Target, the ChsH2 C-terminal OB-fold domain-containing protein from Sphingomonadales (possibly a single domain of it): MGASAIAQGLFRETPEPTLIGGRNRDTGRIVFPCPDDAARWEPIDLPRRGTLWSWTVQRFRPKSPPYIGPEAFTPFAIGYVELPGATIVETQIVGADFDSLTIGMAMDLVTTDFAIATNGDAIRLYAFTPATEA

Starting design, a 64-residue minibinder: MEDPLAYFRSALRNAPRLKRKGESIREYLHRQFQEYLEKHGDEDYEDARDAFRAVIDEFERQRR

Backbone model:
């Protein structure tokens, strides 16, 4: 499974999607991703549900580059999701009409296909989607 | 609109005065971010996102 080329210790998919943040051992400050300094930063699991702080939609595509698939570009949402008691993370938002996004809406962590590696395997990354209790 | 960081810092500084009635400072900053990106297109996207994130962090630190 070649799904982790971008992960670099950012998240795990099993037993359920979870972001790995860092807590400063001296101050208790929480950040994402976890800094690579185990003496100062404790890896911690971040909450899997948060609220949408802000977002934008990437609507502009590279000008007609011949090397990107002709129907490849689709507008996508980038959001800032506040994880309670932790930190705010920048993330792709998936599974939502752009018009449905509102500040403060509940967001759940998921994983998604981000790209295709040269060997054809999916490159997986974290994302957030509007929370559903149904 | 040469420097997105200066833009968003100014937005944060002026938000209490310039936000709409019933709009929170967070909602005002969100609106400024969307308006900035709609105006400036993809050439500024990465810099604008970095700048906006810095201002989010600034706001949250001040709010606490």
């Amino acid at each position: 499974m070649g799904a982790s080329a971008i992960a670099q210790g950012l998240f795990r998919e099993t037993p359920e999607p979870t972001l790995i943040g860092g807590r400063n051992r001296d101050t208790g400050r929480i950040v994402f991703p976890c800094p690579d300094d185990a003496a100062r930063w404790e890896p911690i699991d971040l909450p899997r549900r948060g609220t949408l702080w802000s977002w934008t939609v990437q609507r502009f595509r590279p000008k007609s580059p011949p090397y990107i698939g002709p129907e490849a570009f689709t507008p996508f949402a980038i959001g800032y999701v506040e994880l309670p008691g932790a930190t705010i993370v920048e993330t792709q938002i998936v599974g939502a009409d752009f018009d449905s996004l509102t500040i403060g809406m509940a967001m759940d962590l998921v994983t998604t296909d981000f790209a295709i590696a040269t060997n054809g395997d999916a490159i997986r990354l974290y994302a957030f989607t509007p929370a559903t209790e149904a | 609109m040469e420097d997105p960081l200066a833009y968003f810092r100014s937005a944060l500084r002026n938000a209490p005065r310039l936000k709409r009635k019933g709009e929170s400072i967070r909602e005002y900053l969100h609106r400024q971010f969307q308006e900035y990106l709609e105006k400036h297109g993809d050439e500024d996207y990465e810099d604008a996102r970095d700048a906006f994130r810095a201002v989010i962090d600034e706001f949250e630190r001040q709010r606490r």

The site lay mostly on the target's strands, where Trp53, Ile78, Tyr80 and Ile88 offered hydrophobic surface among polar residues such as Ser54, Thr56, Glu82 and Glu90. Target loops added Phe60 and Ile103, and the binder met this surface with its second and third helices. All structures and binding outcomes here were computed, and none was measured.

The first mutant, H30L, was computed to bind far more weakly than the starting design. Binder His30, on helix 2, had hydrogen-bonded to target Ser54 while resting against Ser54, Trp55 and Ile103. With leucine, no reliable binding mode emerged. Leucine has neither a flat ring nor polar side-chain atoms, and either loss could have mattered.

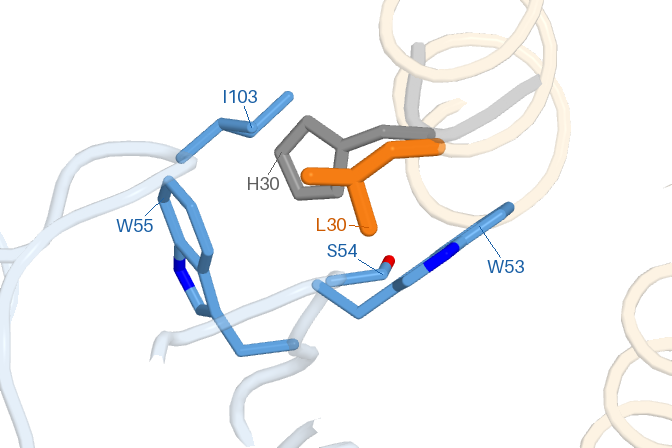
H30L overlaid on the earlier pose, with the old side chain gray, the new one orange, and target Trp53, Ser54, Trp55 and Ile103 blue. Throughout, dashed lines are the polar contacts of just the one model drawn; the description keeps to bonds found in a majority of the models.

Following R26H, the modelled complex was about as stable as before. Binder Arg26, on helix 2, had lain against target Trp53 and Ile103. Histidine gave up Ile103 but hydrogen-bonded to both the backbone and side chain of Trp53. A few contacts shifted elsewhere too, and the gains and losses apparently cancelled, so the starting design remained the current lead.

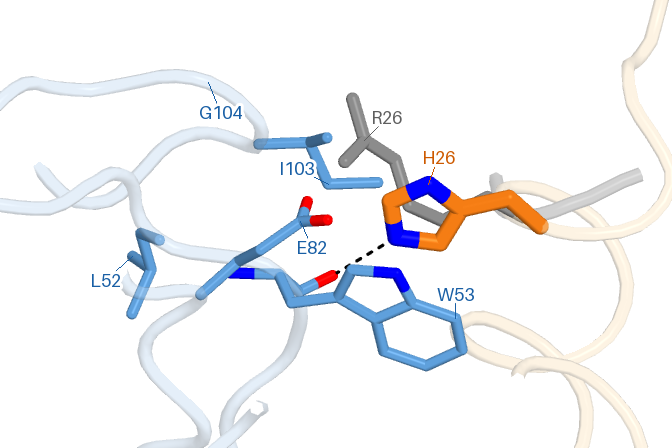
R26H beside target Trp53, Glu82 and Ile103.

R49N yielded a binder predicted to grip the target less firmly than the current lead. On helix 3, binder Arg49 had touched target Ile78 and formed a salt bridge with Glu90. Asparagine hydrogen-bonded to target Tyr80 and Glu90 instead, but those bonds from a short, neutral side chain seemingly could not replace arginine's reach and charge.

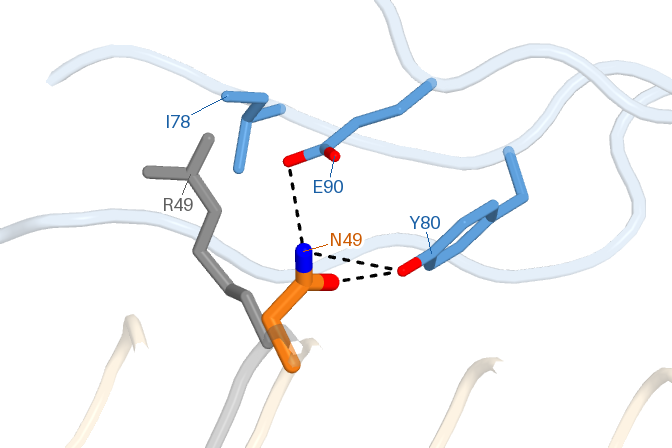
R49N with target Ile78, Tyr80 and Glu90.

Introducing R26K increased the predicted affinity, and this mutant became the current lead. Lysine leaned on target Trp53 and Ile103 just as arginine had, and kept the positive charge. Its slimmer tip may have fitted more easily, but the contacts did not explain the gain.

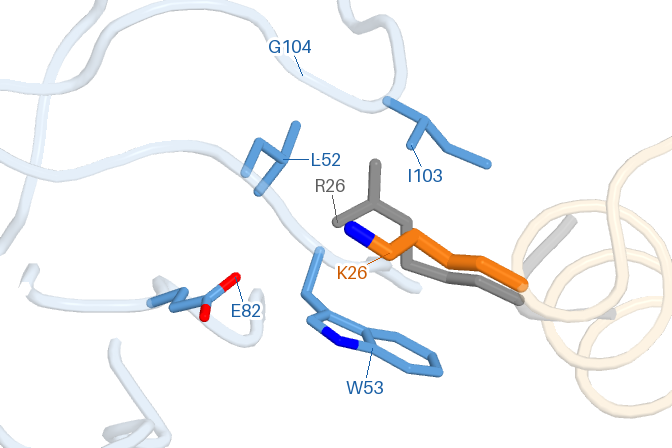
R26K near target Trp53, Glu82 and Ile103.

For F52M, the computed binding was much weaker. Binder Phe52, on helix 3, had sat against target Trp53, Ser54 and Tyr80, and the methionine version could not be placed with confidence. Since methionine is also hydrophobic, this spot probably depended on a broad, rigid ring meeting the two target aromatics.

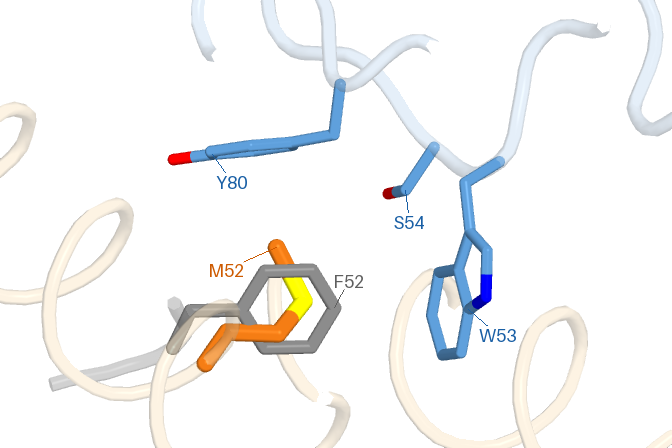
F52M overlaid on the earlier pose, with target Trp53, Ser54 and Tyr80.

After H30Y, the complex was predicted to be far less stable. No dependable arrangement replaced the one in which binder His30 met target Ser54, Trp55 and Ile103. Tyrosine kept a ring, but it is larger and holds its polar group farther out, likely a poor geometry for bonding to Ser54.

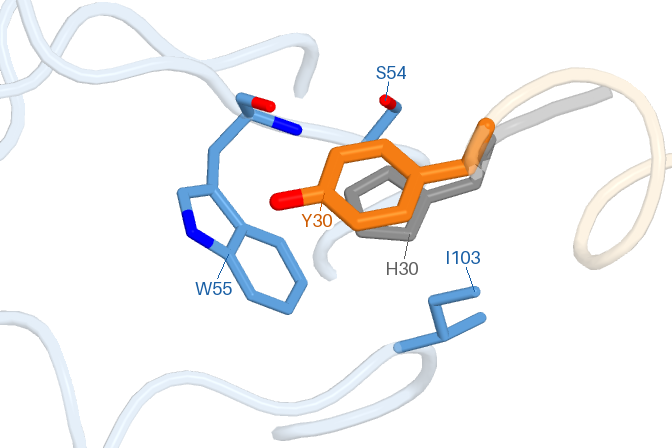
H30Y overlaid on the earlier pose, with target Ser54, Trp55 and Ile103.

Q34Y gave a binder expected to hold the target far less firmly. In the current lead, Gln34 on helix 2 hydrogen-bonded to the backbone of target Trp55, whereas the mutant had no convincing docked position. A flexible amide suits an exposed strand backbone, and a bulky ring presumably could not take its place.

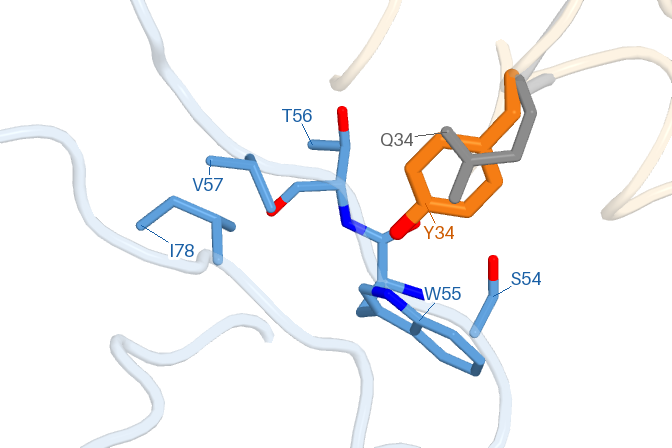
Q34Y overlaid on the earlier pose, with target Trp55, Thr56 and Val57.

Putting R53L into the binder raised its modelled affinity, so the current lead now carried R26K+R53L. Binder Arg53, on helix 3, had contacted target Tyr80 and Ile88 and hydrogen-bonded to the Ile88 backbone. Leucine lost that bond but kept both neighbours, suggesting that this greasy patch preferred an uncharged, hydrophobic partner. Elsewhere, binder Asp57 gained a salt bridge to target Arg29, while binder Arg49 and Glu60 settled against target Glu90 and Trp53, respectively.

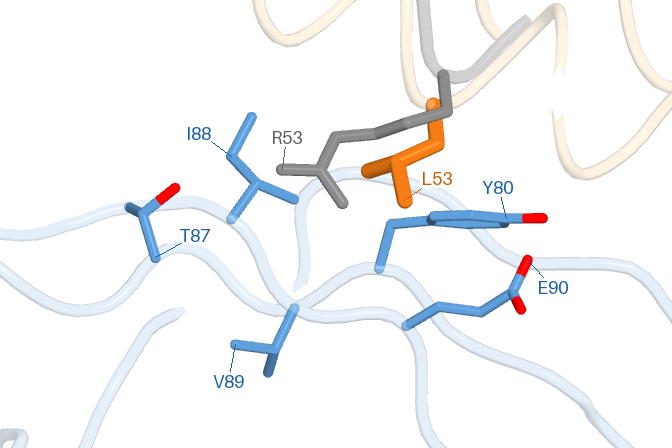
R53L among target Tyr80, Ile88 and Glu90.

Computed binding for D42G was essentially unaltered, and the edit was not kept. Binder Asp42, on helix 3, had touched target Phe60, while glycine made no lasting contact. A carboxylate against a phenyl ring had probably contributed little.

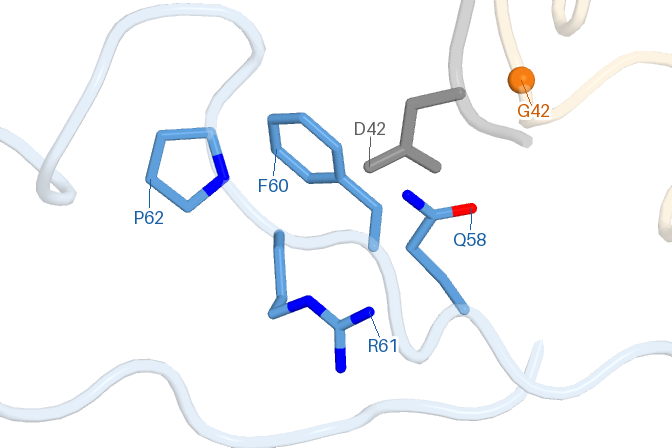
D42G near target Gln58, Phe60 and Pro62.

Following H30Q, the predicted complex was much less stable. Glutamine can sometimes mimic histidine's hydrogen bonding, yet it gave no trustworthy pose here. Polarity alone therefore seemed insufficient, and the ring's fit against target Ser54, Trp55 and Ile103 probably counted too.

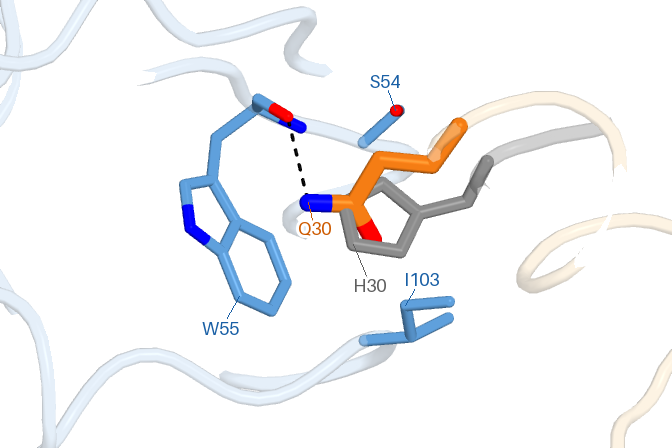
H30Q with target Ser54, Trp55 and Ile103.

H30Y, this time on the R26K+R53L background, produced a binder with a far weaker predicted grip. Again the placement was uncertain, so the improvement on helix 3 evidently could not cover for losing histidine's fit at target Ser54.

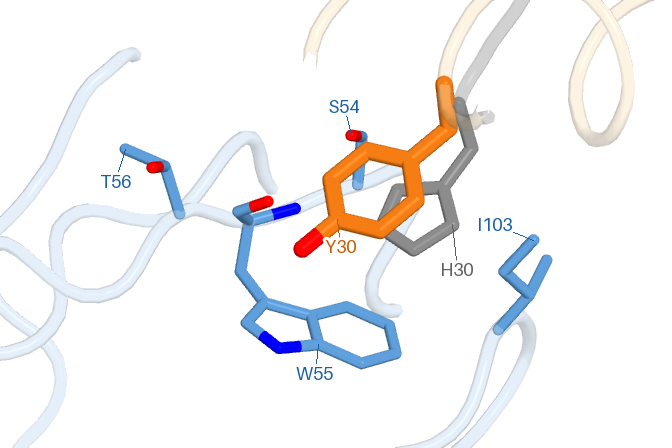
H30Y overlaid on the earlier pose, with target Ser54, Trp55, Thr56 and Ile103.

Introducing L53M left the expected affinity about the same, and leucine stayed. Methionine covered the same target residues, Tyr80 and Ile88, consistent with a patch that accepted either aliphatic shape. Binder Tyr45 gained a hydrogen bond to target Gln58, while binder Arg49 lost its packing against target Glu90.

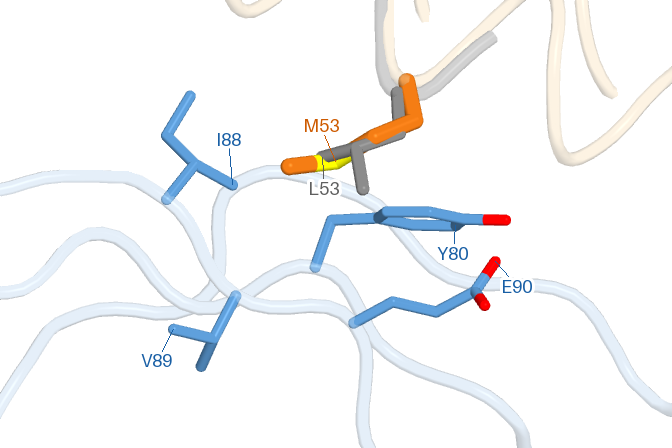
L53M beside target Tyr80, Ile88 and Glu90.

R64M was computed to bind far more weakly. Arg64, the binder's last residue, had only grazed target Ala86 and Thr87, and methionine found no stable partner. Binder Arg49 also stopped packing against target Ile78 and Glu90, so the effect may have been indirect. The local contacts did not account for so large a drop.

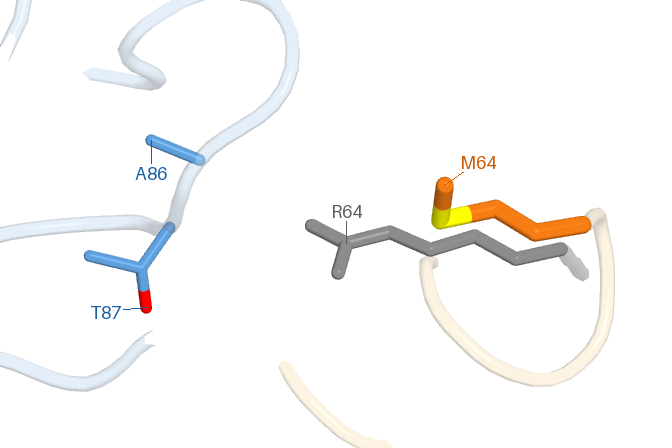
R64M near target Ala86 and Thr87.

With K26A, the modelled complex was far less stable, and its geometry became uncertain. Binder Lys26 had spanned target Trp53 and Ile103. Arginine, histidine and lysine had all reached Trp53, so alanine was probably just too short.

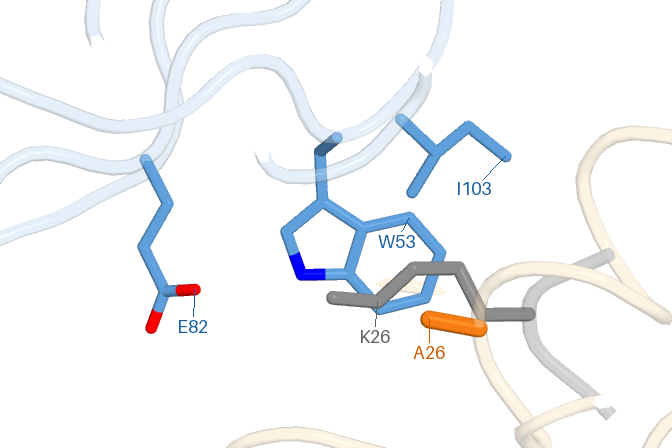
K26A with target Trp53, Glu82 and Ile103.

E60Q yielded a binder predicted to hold on much less firmly than the current lead. Binder Glu60, on helix 3, had hydrogen-bonded to target Trp53 and touched Trp53 and Ile88, despite lying near the like-charged target Glu82. Glutamine kept the packing but bonded to Glu82 instead, and binder Phe52 lost contact with Trp53. Loosening the hold on that tryptophan may have cost more than relieving the repulsion saved.

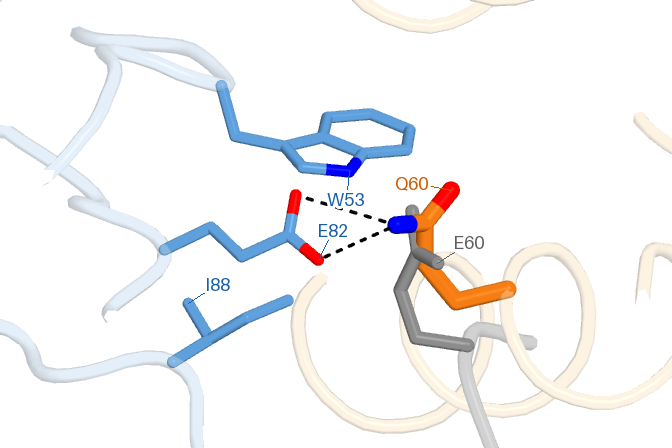
E60Q among target Trp53, Glu82 and Ile88.

Adding D57Q increased the computed affinity, making R26K+R53L+D57Q the current lead. On helix 3, binder Asp57 had formed a salt bridge with target Arg29. Glutamine traded it for hydrogen bonds to target Thr87 and the Ile88 backbone, plausibly because its longer amide can donate as well as accept. Binder Tyr45 also gained a bond to target Gln58, while binder Glu27 left target Ile103.

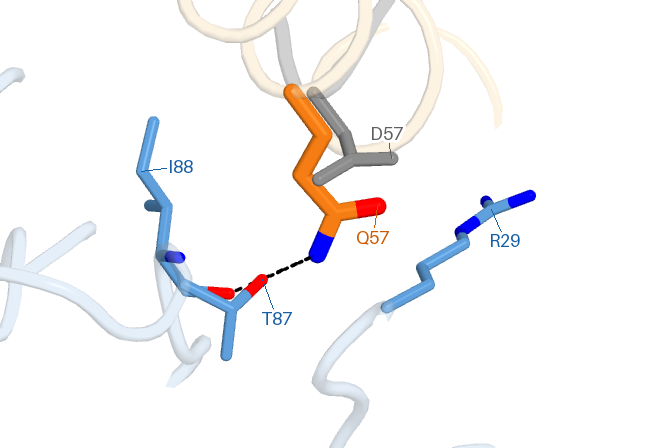
D57Q with target Arg29, Thr87 and Ile88.

For H30M, predicted binding was far weaker, with no well-defined complex. Methionine is flexible, but offers neither histidine's ring for target Trp55 and Ile103 nor a good hydrogen bond for Ser54. As with the other replacements, the likeliest reading was that shape and polarity were needed together.

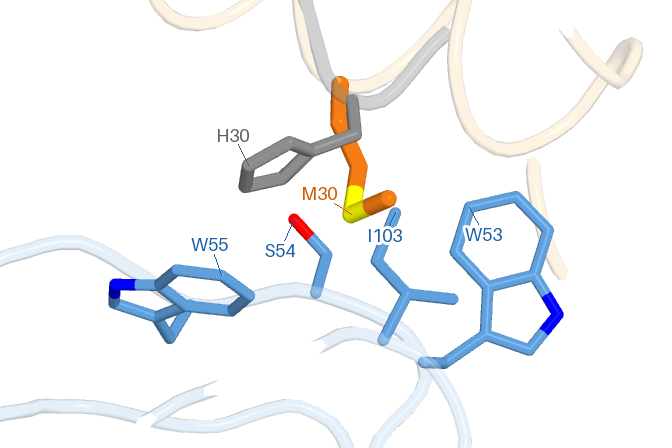
H30M overlaid on the earlier pose, with target Trp53, Ser54, Trp55 and Ile103.

Following Q57M, the modelled complex was less stable. Methionine rested on target Ile88 but lost glutamine's hydrogen bonds to Thr87 and the Ile88 backbone. The two side chains have similar reach, which pointed to the amide as the useful part.

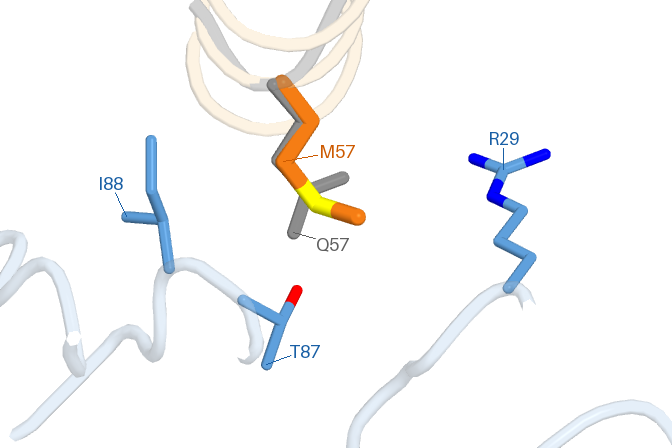
Q57M beside target Arg29, Thr87 and Ile88.

The best design overall was R26K+R53L+D57Q, predicted to bind far better than the start: MEDPLAYFRSALRNAPRLKRKGESIKEYLHRQFQEYLEKHGDEDYEDARDAFLAVIQEFERQRR

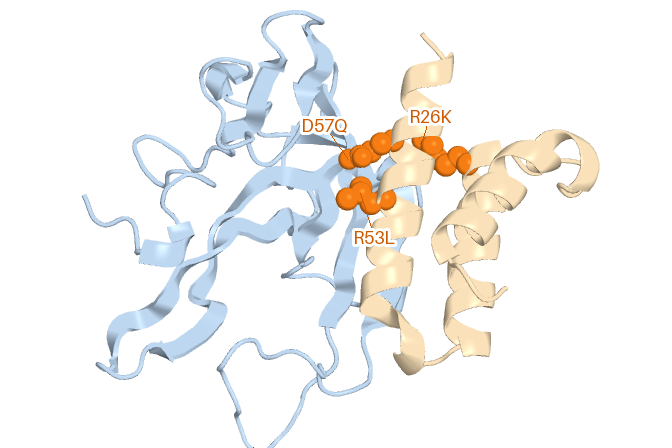
The final complex, with the target pale blue, the binder pale orange, and binder Lys26, Leu53 and Gln57 as orange spheres.

Overall, the predictions favored a binder that covered target Trp53, Tyr80 and Ile88 and placed hydrogen bonds along the nearby strands. On binder helix 2, that meant histidine at 30 for target Ser54, glutamine at 34 for the Trp55 backbone, and a side chain at 26 long enough to reach Trp53, with lysine the best of those tried. On helix 3, it meant arginine at 49 for target Glu90, phenylalanine at 52 against the target aromatics, leucine or methionine at 53, glutamine at 57 for target Thr87 and Ile88, and glutamate at 60 for target Trp53.

Binder position 42 tolerated losing its side chain, whereas Arg64 was worth keeping despite its sparse contacts. The predictions disfavored every tested replacement of binder His30, along with trimming position 26 to alanine, putting tyrosine at 34, removing the ring at 52, neutralizing 49 or 60, and swapping the amide at 57 for a hydrophobic group.